# Side-chain swaps in a minibinder for a bacterial acetyltransferase

The target is an acetyltransferase from Gammaproteobacteria.

Target sequence, possibly a single domain of the protein: MFLKETRTGDLVDVIDMGSLINPFTRQVDVQYQSGEDLADPVTIDKQNLAFPSGEQLPECWINGYYRFKQG

Starting minibinder sequence: SASLKDLLELKRLQKLAIRIYKKIGVTVTFEYYPKEDEVEMTFKNENGETAKYEKPRPIRTIISLLRLTVAQYQ

Predicted complex (target, then binder):
Amino acid sequence: MFLKETRTGDLVDVIDMGSLINPFTRQVDVQYQSGEDLADPVTIDKQNLAFPSGEQLPECWINGYYRFKQG
Amino acid sequence: SASLKDLLELKRLQKLAIRIYKKIGVTVTFEYYPKEDEVEMTFKNENGETAKYEKPRPIRTIISLLRLTVAQYQ
């Protein structure tokens, strides 16, 4: 899945979808798209990612811990 | 109010999401509020930590989120 780093506009390919969708993990392994060669995966914060359109990722993918108030 | 099509799609996506999250050690549960047409999702990991959306969301918002989640795992 391709996402965009919000600060740089760089495209990344997400390696581990489990980490991407998991609200209990803050980071995800990605490969930067710098050509046709495979880059080594790196771990980055999900909060720095957006859809290529610029839309934010779902809150429950990034960190859905809280509002730790009940209600 | 929610259409029958939306409710059927929600039930289908719930089953898929529950299986997907189970593979990564996360239990996801859903509570539907018929008057508001909203769904609340709650996540629990193997350590007993709980995460939830700040508040229940409209059913169509949850359907769109679950479609994205399921698509990423296929």

All structures and binding outcomes here are computational predictions, and none has been measured in an experiment.

## 1. What does I24L+T69F do to the starting design?

This mutant is expected to reduce affinity greatly. In the starting binder, Ile24 on helix 1 rests against target Gly18, Ile21 and Asn22, while Thr69 on helix 2 touches target Ile21 and hydrogen-bonds to target Trp61. The mutant has no reliable bound structure, and the pair alone cannot show which swap is responsible. The start remains the working design.

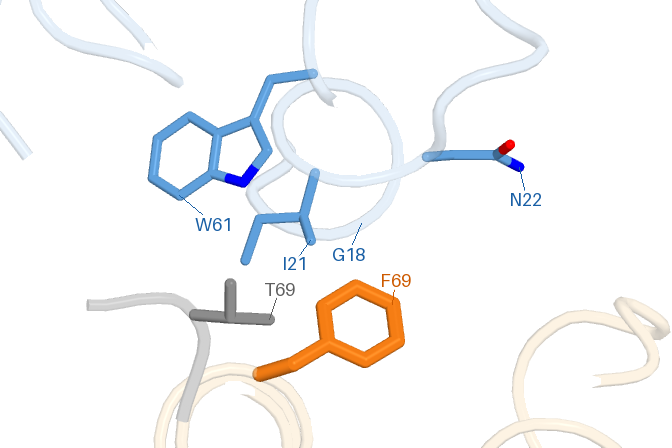
T69F near target Gly18, Ile21, Asn22 and Trp61, with the old side chain in gray, the new one in orange and target residues in blue. Dashes in these pictures mark polar contacts in a single prediction; a bond that most other predictions lack is treated as absent in the text.

## 2. What happens with T69F alone?

By itself, T69F is also expected to reduce affinity sharply, and the binder again cannot be placed with confidence. Phenylalanine lacks the hydroxyl that threonine offers target Trp61, and its ring is probably too bulky for the space beside target Ile21. Thr69 stays.

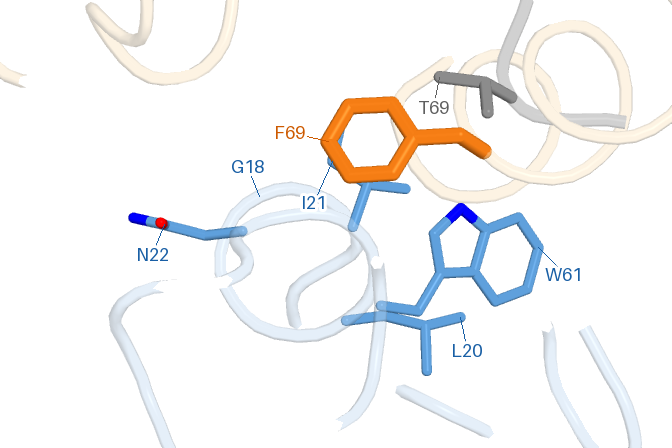
T69F overlaid on the working design's pose, beside target Gly18, Ile21 and Trp61.

## 3. How does L68A fare on helix 2?

A large reduction in affinity is expected. Binder Leu68 lies against target Trp61, pairing a hydrophobic side chain with a broad aromatic surface. The mutant's contacts are uncertain, but alanine's lone methyl group is likely too short to cover that ring. The working design keeps leucine.

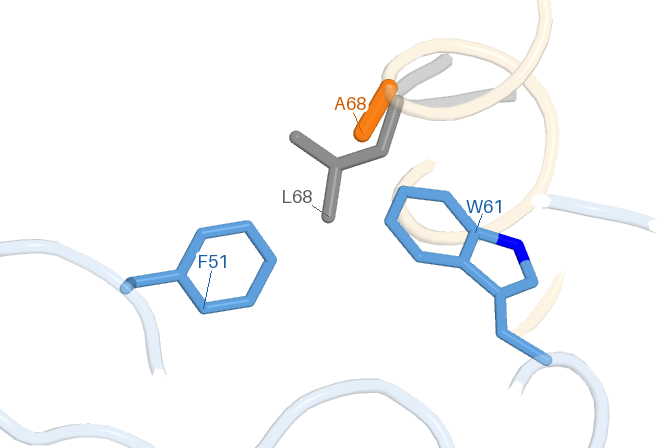
L68A overlaid on the working design's pose, with target Phe51 and Trp61.

## 4. What comes of the two lysines in E54K+T69K?

The pair is expected to reduce affinity. Binder Glu54, in a loop, forms a salt bridge with target Arg67 but also sits near the like charge of target Glu59. Lysine would reverse both relationships, while binder Lys69 would bring a long, charged chain to target Ile21 and Trp61. Either could be costly, and no dependable complex emerges to separate them. Neither swap is kept.

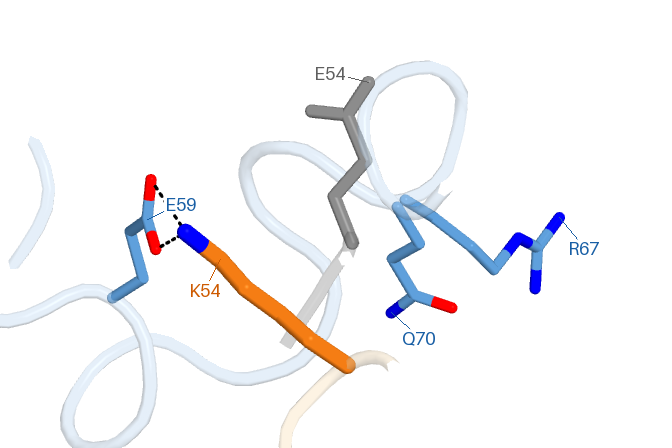
E54K with target Glu59, Arg67 and Gln70.

## 5. What does F43N do on strand 2?

F43N is expected to reduce affinity by a wide margin. Binder Phe43 nestles against target Pro23, Phe24 and Cys60, a largely nonpolar patch. Small, polar asparagine would plausibly cover it poorly and be costly to pull out of water, though the mutant's placement is too uncertain to show this. Phe43 stays.

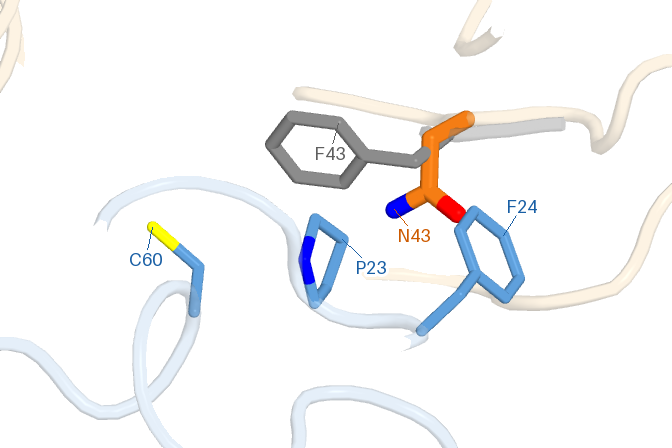
F43N superimposed on the working design's pose, with target Pro23, Phe24 and Cys60.

## 6. How does the larger ring of Y21W compare?

Expected affinity is about the same. On helix 1, binder Tyr21 touches target Ile21 and hydrogen-bonds to its backbone. Tryptophan, also an aromatic hydrogen-bond donor, does both and reaches target Cys60 as well. Elsewhere, binder Glu54 stops packing against target Arg67. With no net gain, tyrosine remains.

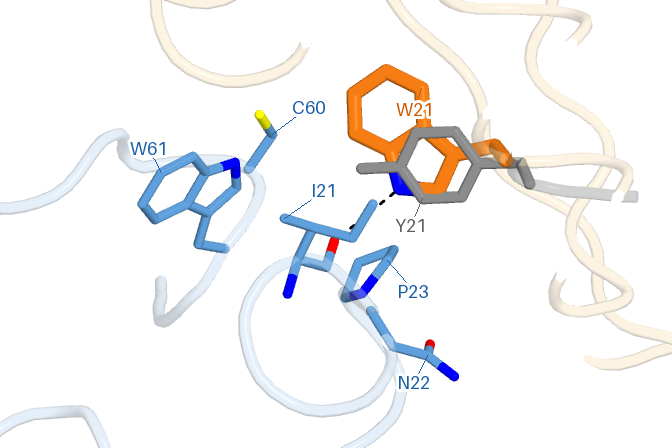
Y21W with target Ile21, Asn22, Pro23, Cys60 and Trp61.

## 7. What about F43Q?

This swap is expected to reduce affinity steeply, and it yields no trustworthy bound structure. Glutamine is longer than asparagine but ends in the same polar amide. Extra reach apparently cannot replace the nonpolar surface that binder Phe43 presents to target Pro23, Phe24 and Cys60, so the mutant is set aside.

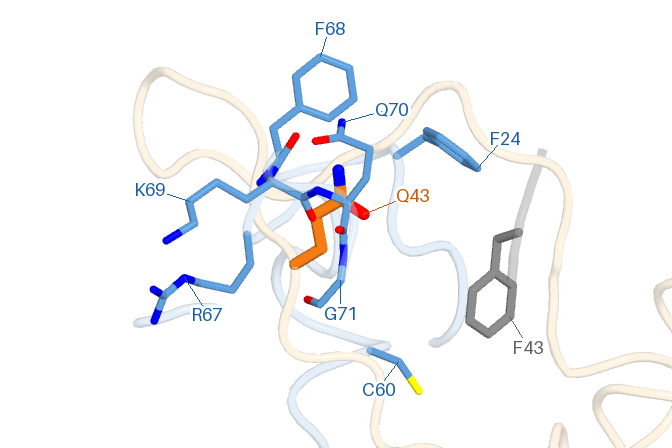
F43Q superimposed on the working design's pose, with target residues including Phe24, Cys60 and Arg67.

## 8. How do F43L+N45D behave together?

Together they are expected to reduce affinity greatly. Binder Phe43 and Asn45, both on strand 2, share target Phe24 as a partner. Leucine is smaller than phenylalanine but still hydrophobic, whereas aspartate would put a negative charge beside the target's ring. The mutant's binding geometry is unresolved, and neither swap is isolated. Both are dropped.

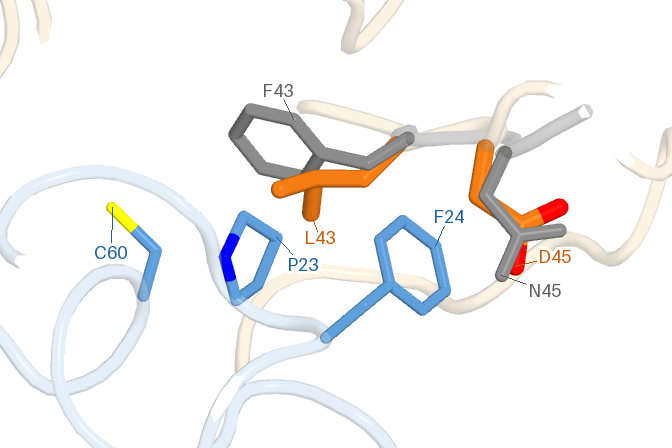
F43L+N45D overlaid on the working design's pose, with target Pro23, Phe24 and Cys60.

## 9. What does A51I do on strand 3?

Little change in affinity is expected. Binder Ala51 touches target Phe24 and Gly64, while isoleucine touches Phe24 and Pro23. Binder Tyr53 picks up target Gly64, and binder Glu54 no longer lies against target Arg67. The extra bulk seems mainly to redistribute contacts, and alanine stays.

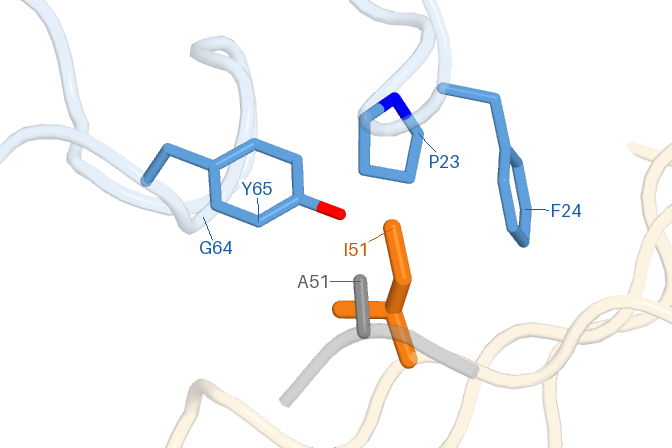
A51I with target Pro23, Phe24, Gly64 and Tyr65.

## 10. How does L65W fare on helix 2?

L65W is expected to enhance affinity. Binder Leu65 meets target Pro58 and Cys60, and tryptophan keeps both while extending to target Glu59. Flat aromatic rings often sit well against proline, which may account for the gain. This mutant becomes the working design.

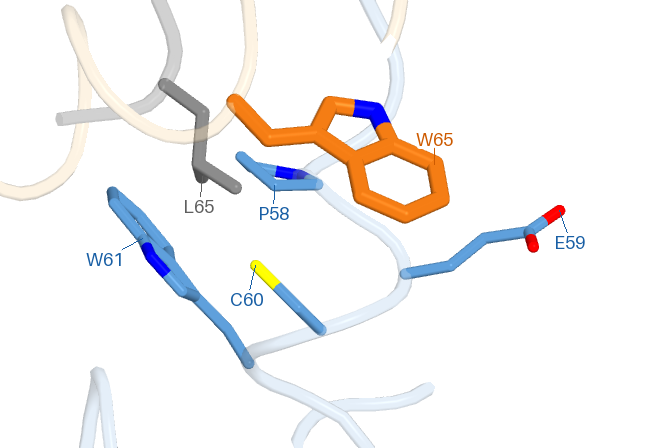
L65W with target Pro58, Glu59, Cys60 and Trp61.

## 11. What follows from shortening a side chain with Q72A?

Enhanced affinity is expected. Near the end of helix 2, binder Gln72 touches target Met1 and Trp61, and alanine touches the same residues, so the contacts alone do not explain the result. A methyl group may suit these nonpolar neighbors better than a flexible amide, and alanine also favors helices. Q72A joins L65W in the working design.

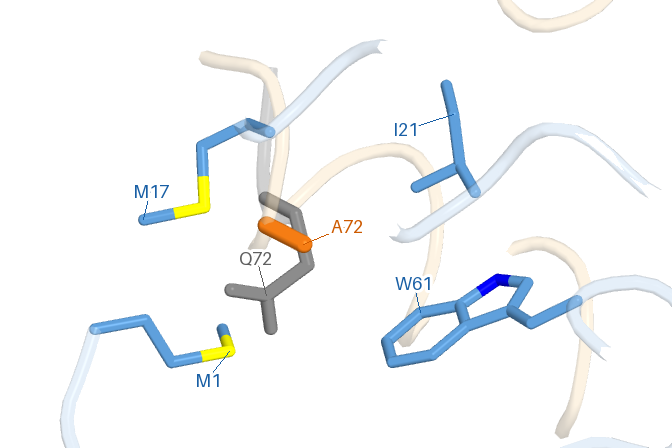
Q72A with target Met1, Met17, Ile21 and Trp61.

## 12. How does the smaller ring of W65H compare?

Affinity is expected to hold roughly steady. Histidine retains binder Trp65's contact with target Pro58 but gives up target Glu59 and Cys60. This suggests that a ring against the proline matters more than the breadth of tryptophan's reach. The working design keeps Trp65.

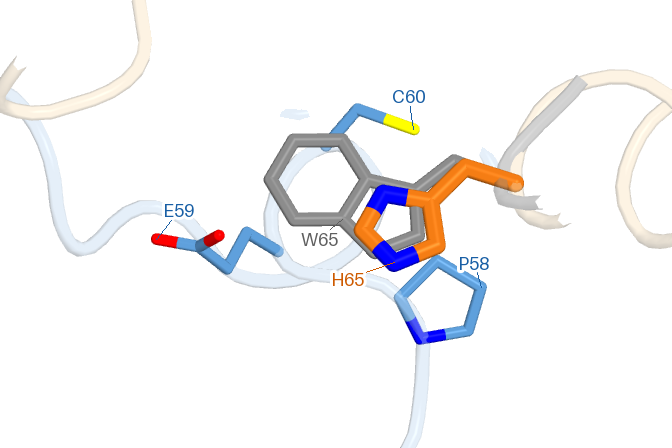
W65H with target Pro58, Glu59 and Cys60.

## 13. What is the effect of Y53F+L68I?

The pair leaves expected affinity essentially unchanged. In the working design, binder loop residue Tyr53 rests on target Glu59 and Cys60 and hydrogen-bonds to their backbone. Phenylalanine loses those bonds, keeps the packing and adds target Tyr66.

Binder Ile68 covers target Phe51, Pro58 and Trp61, just as Leu68 now does, while binder Tyr73 loses touch with target Gly18. The hydroxyl of Tyr53 appears dispensable in this combination, but neither swap is adopted.

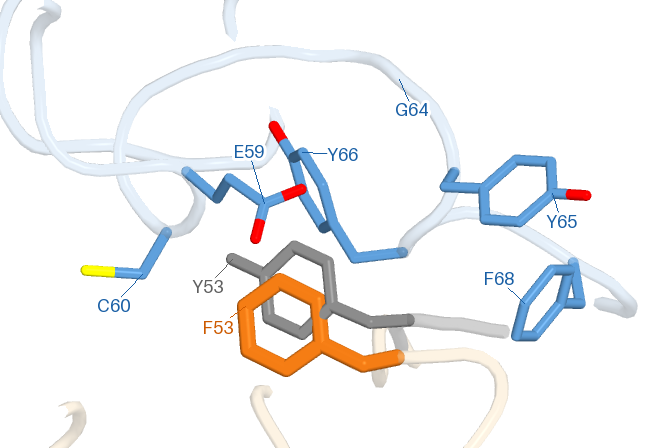
Y53F with target residues including Glu59, Cys60 and Tyr66.

## 14. Where does F43L+A51K land?

No appreciable shift in affinity is expected, and the working design stands. Binder Leu43 holds on to target Pro23 and Phe24 but falls short of Cys60. Binder Lys51 adds target Pro23 and Tyr66 to alanine's contact with Phe24, perhaps through the hydrocarbon part of its chain.

Leucine's acceptability here casts suspicion on N45D in mutant 8, although the background differs and Lys51 could be compensating.

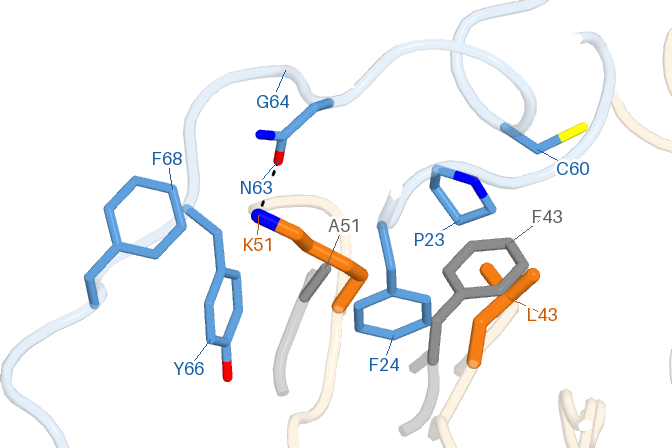
F43L+A51K with target residues including Pro23, Phe24, Cys60 and Tyr66.

## 15. What about W65Y?

Tyrosine is expected to give much the same affinity as tryptophan. It lies against the same target residues, Pro58, Glu59 and Cys60, and adds a hydrogen bond to Glu59. That bond may simply replace one to water. The result fits a general preference for a ring at binder position 65, and Trp65 stays.

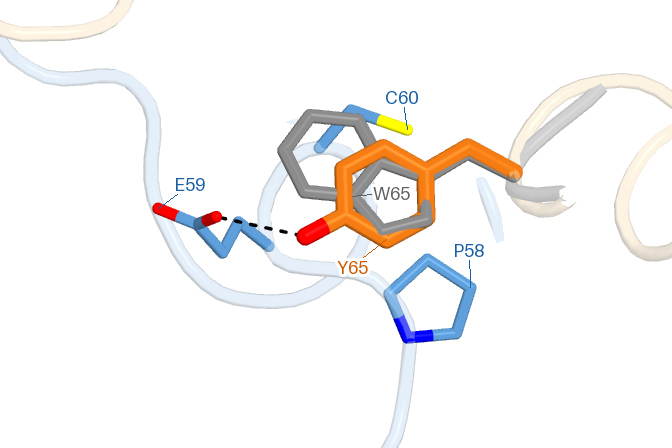
W65Y with target Pro58, Glu59 and Cys60.

## 16. How do E40D+Y53L behave together?

This mutant is expected to enhance affinity. Binder position 40, on strand 2, makes no consistent target contact as either glutamate or aspartate. Binder Leu53 gives up tyrosine's hydrogen bonds but still rests on target Glu59 and Cys60. Next door, binder Glu54 gains a backbone hydrogen bond to target Glu59, although their negative charges also come close.

A smaller residue may let the loop settle against the target, but neither swap can be credited alone. Both enter the working design.

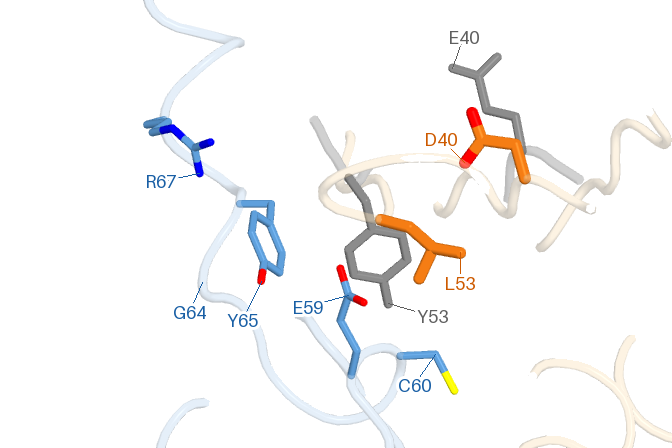
E40D+Y53L with target Glu59, Cys60, Gly64, Tyr65 and Arg67.

## 17. What is the effect of F43I+T50N?

Expected affinity hardly moves. Binder Ile43 reaches target Pro23, Phe24 and Cys60 as phenylalanine does, suggesting that the patch needs hydrophobic bulk but not necessarily a ring. On strand 3, binder Thr50 only grazes target Phe24 and Tyr66, and asparagine just brushes Phe24. Neither swap is carried forward.

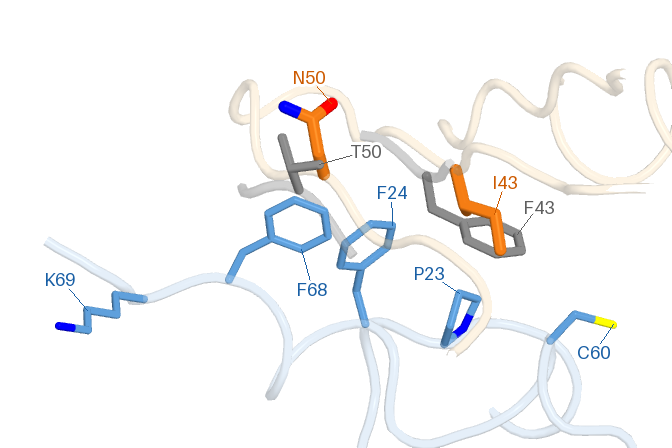
F43I+T50N with target residues including Pro23, Phe24 and Cys60.

## 18. Where does E54G+A72R land?

These swaps are expected to reduce affinity. Glycine at binder position 54 loses the backbone hydrogen bond to target Glu59 and most of the contact with target Tyr65, and binder Leu53 slips off Glu59 too. Added loop flexibility may outweigh the relief of charge repulsion.

Binder Arg72 touches target Met1 and Trp61 as alanine does, but brings bulk and charge to a nonpolar spot. Either swap could contribute, and neither is kept.

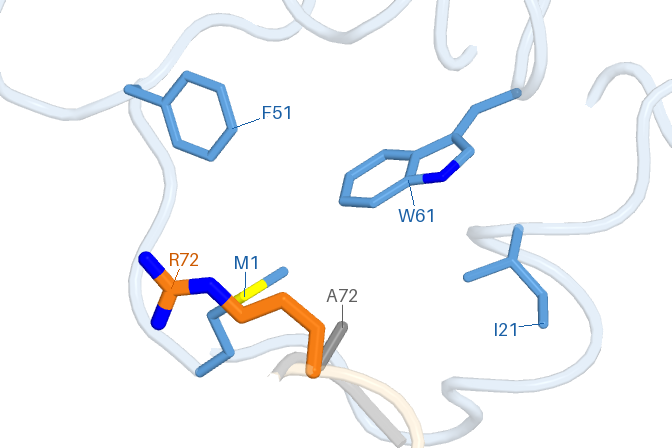
A72R with target Met1, Ile21, Phe51 and Trp61.

## What this target wants from a binder

The best design in the series carries E40D+Y53L+L65W+Q72A. Together these swaps are expected to enhance affinity greatly over the start, and the interface is modeled with confidence.

Final sequence: SASLKDLLELKRLQKLAIRIYKKIGVTVTFEYYPKEDEVDMTFKNENGETAKLEKPRPIRTIISWLRLTVAAYQ

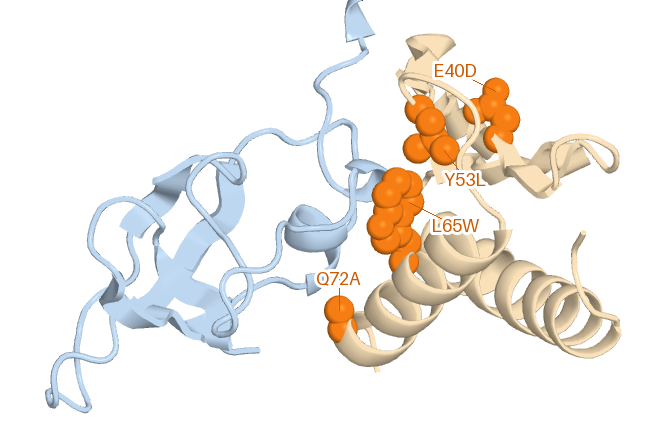
The final complex, with the target in pale blue, the binder in pale orange and side chains that differ from the start as orange spheres.

The predictions favor a closely fitted, mostly nonpolar face on binder helix 2. That means an aromatic ring at position 65 against target Pro58, leucine or isoleucine at 68 against target Trp61, threonine at 69 to hydrogen-bond with that tryptophan, and a small alanine at 72 beside target Met1.

They also favor a hydrophobic residue at binder position 43 over target Pro23 and Phe24. Phenylalanine serves, and leucine and isoleucine are tolerated in some combinations. At binder position 21, either tyrosine or tryptophan supplies a hydrogen bond to the backbone of target Ile21. In the favored binder loop, Leu53 (seen only alongside Asp40) lies on target Glu59 and Cys60, while binder Glu54 and Arg57 engage Glu59 through a backbone hydrogen bond and a salt bridge, respectively.

The models argue against polar amides at binder position 43, alanine at 68 and phenylalanine at 69. In the binder, Asp45, Lys69, Arg72 and replacements of Glu54 also warrant caution, though they appear only in paired swaps. Extra contacts or hydrogen bonds do not by themselves guarantee higher predicted affinity.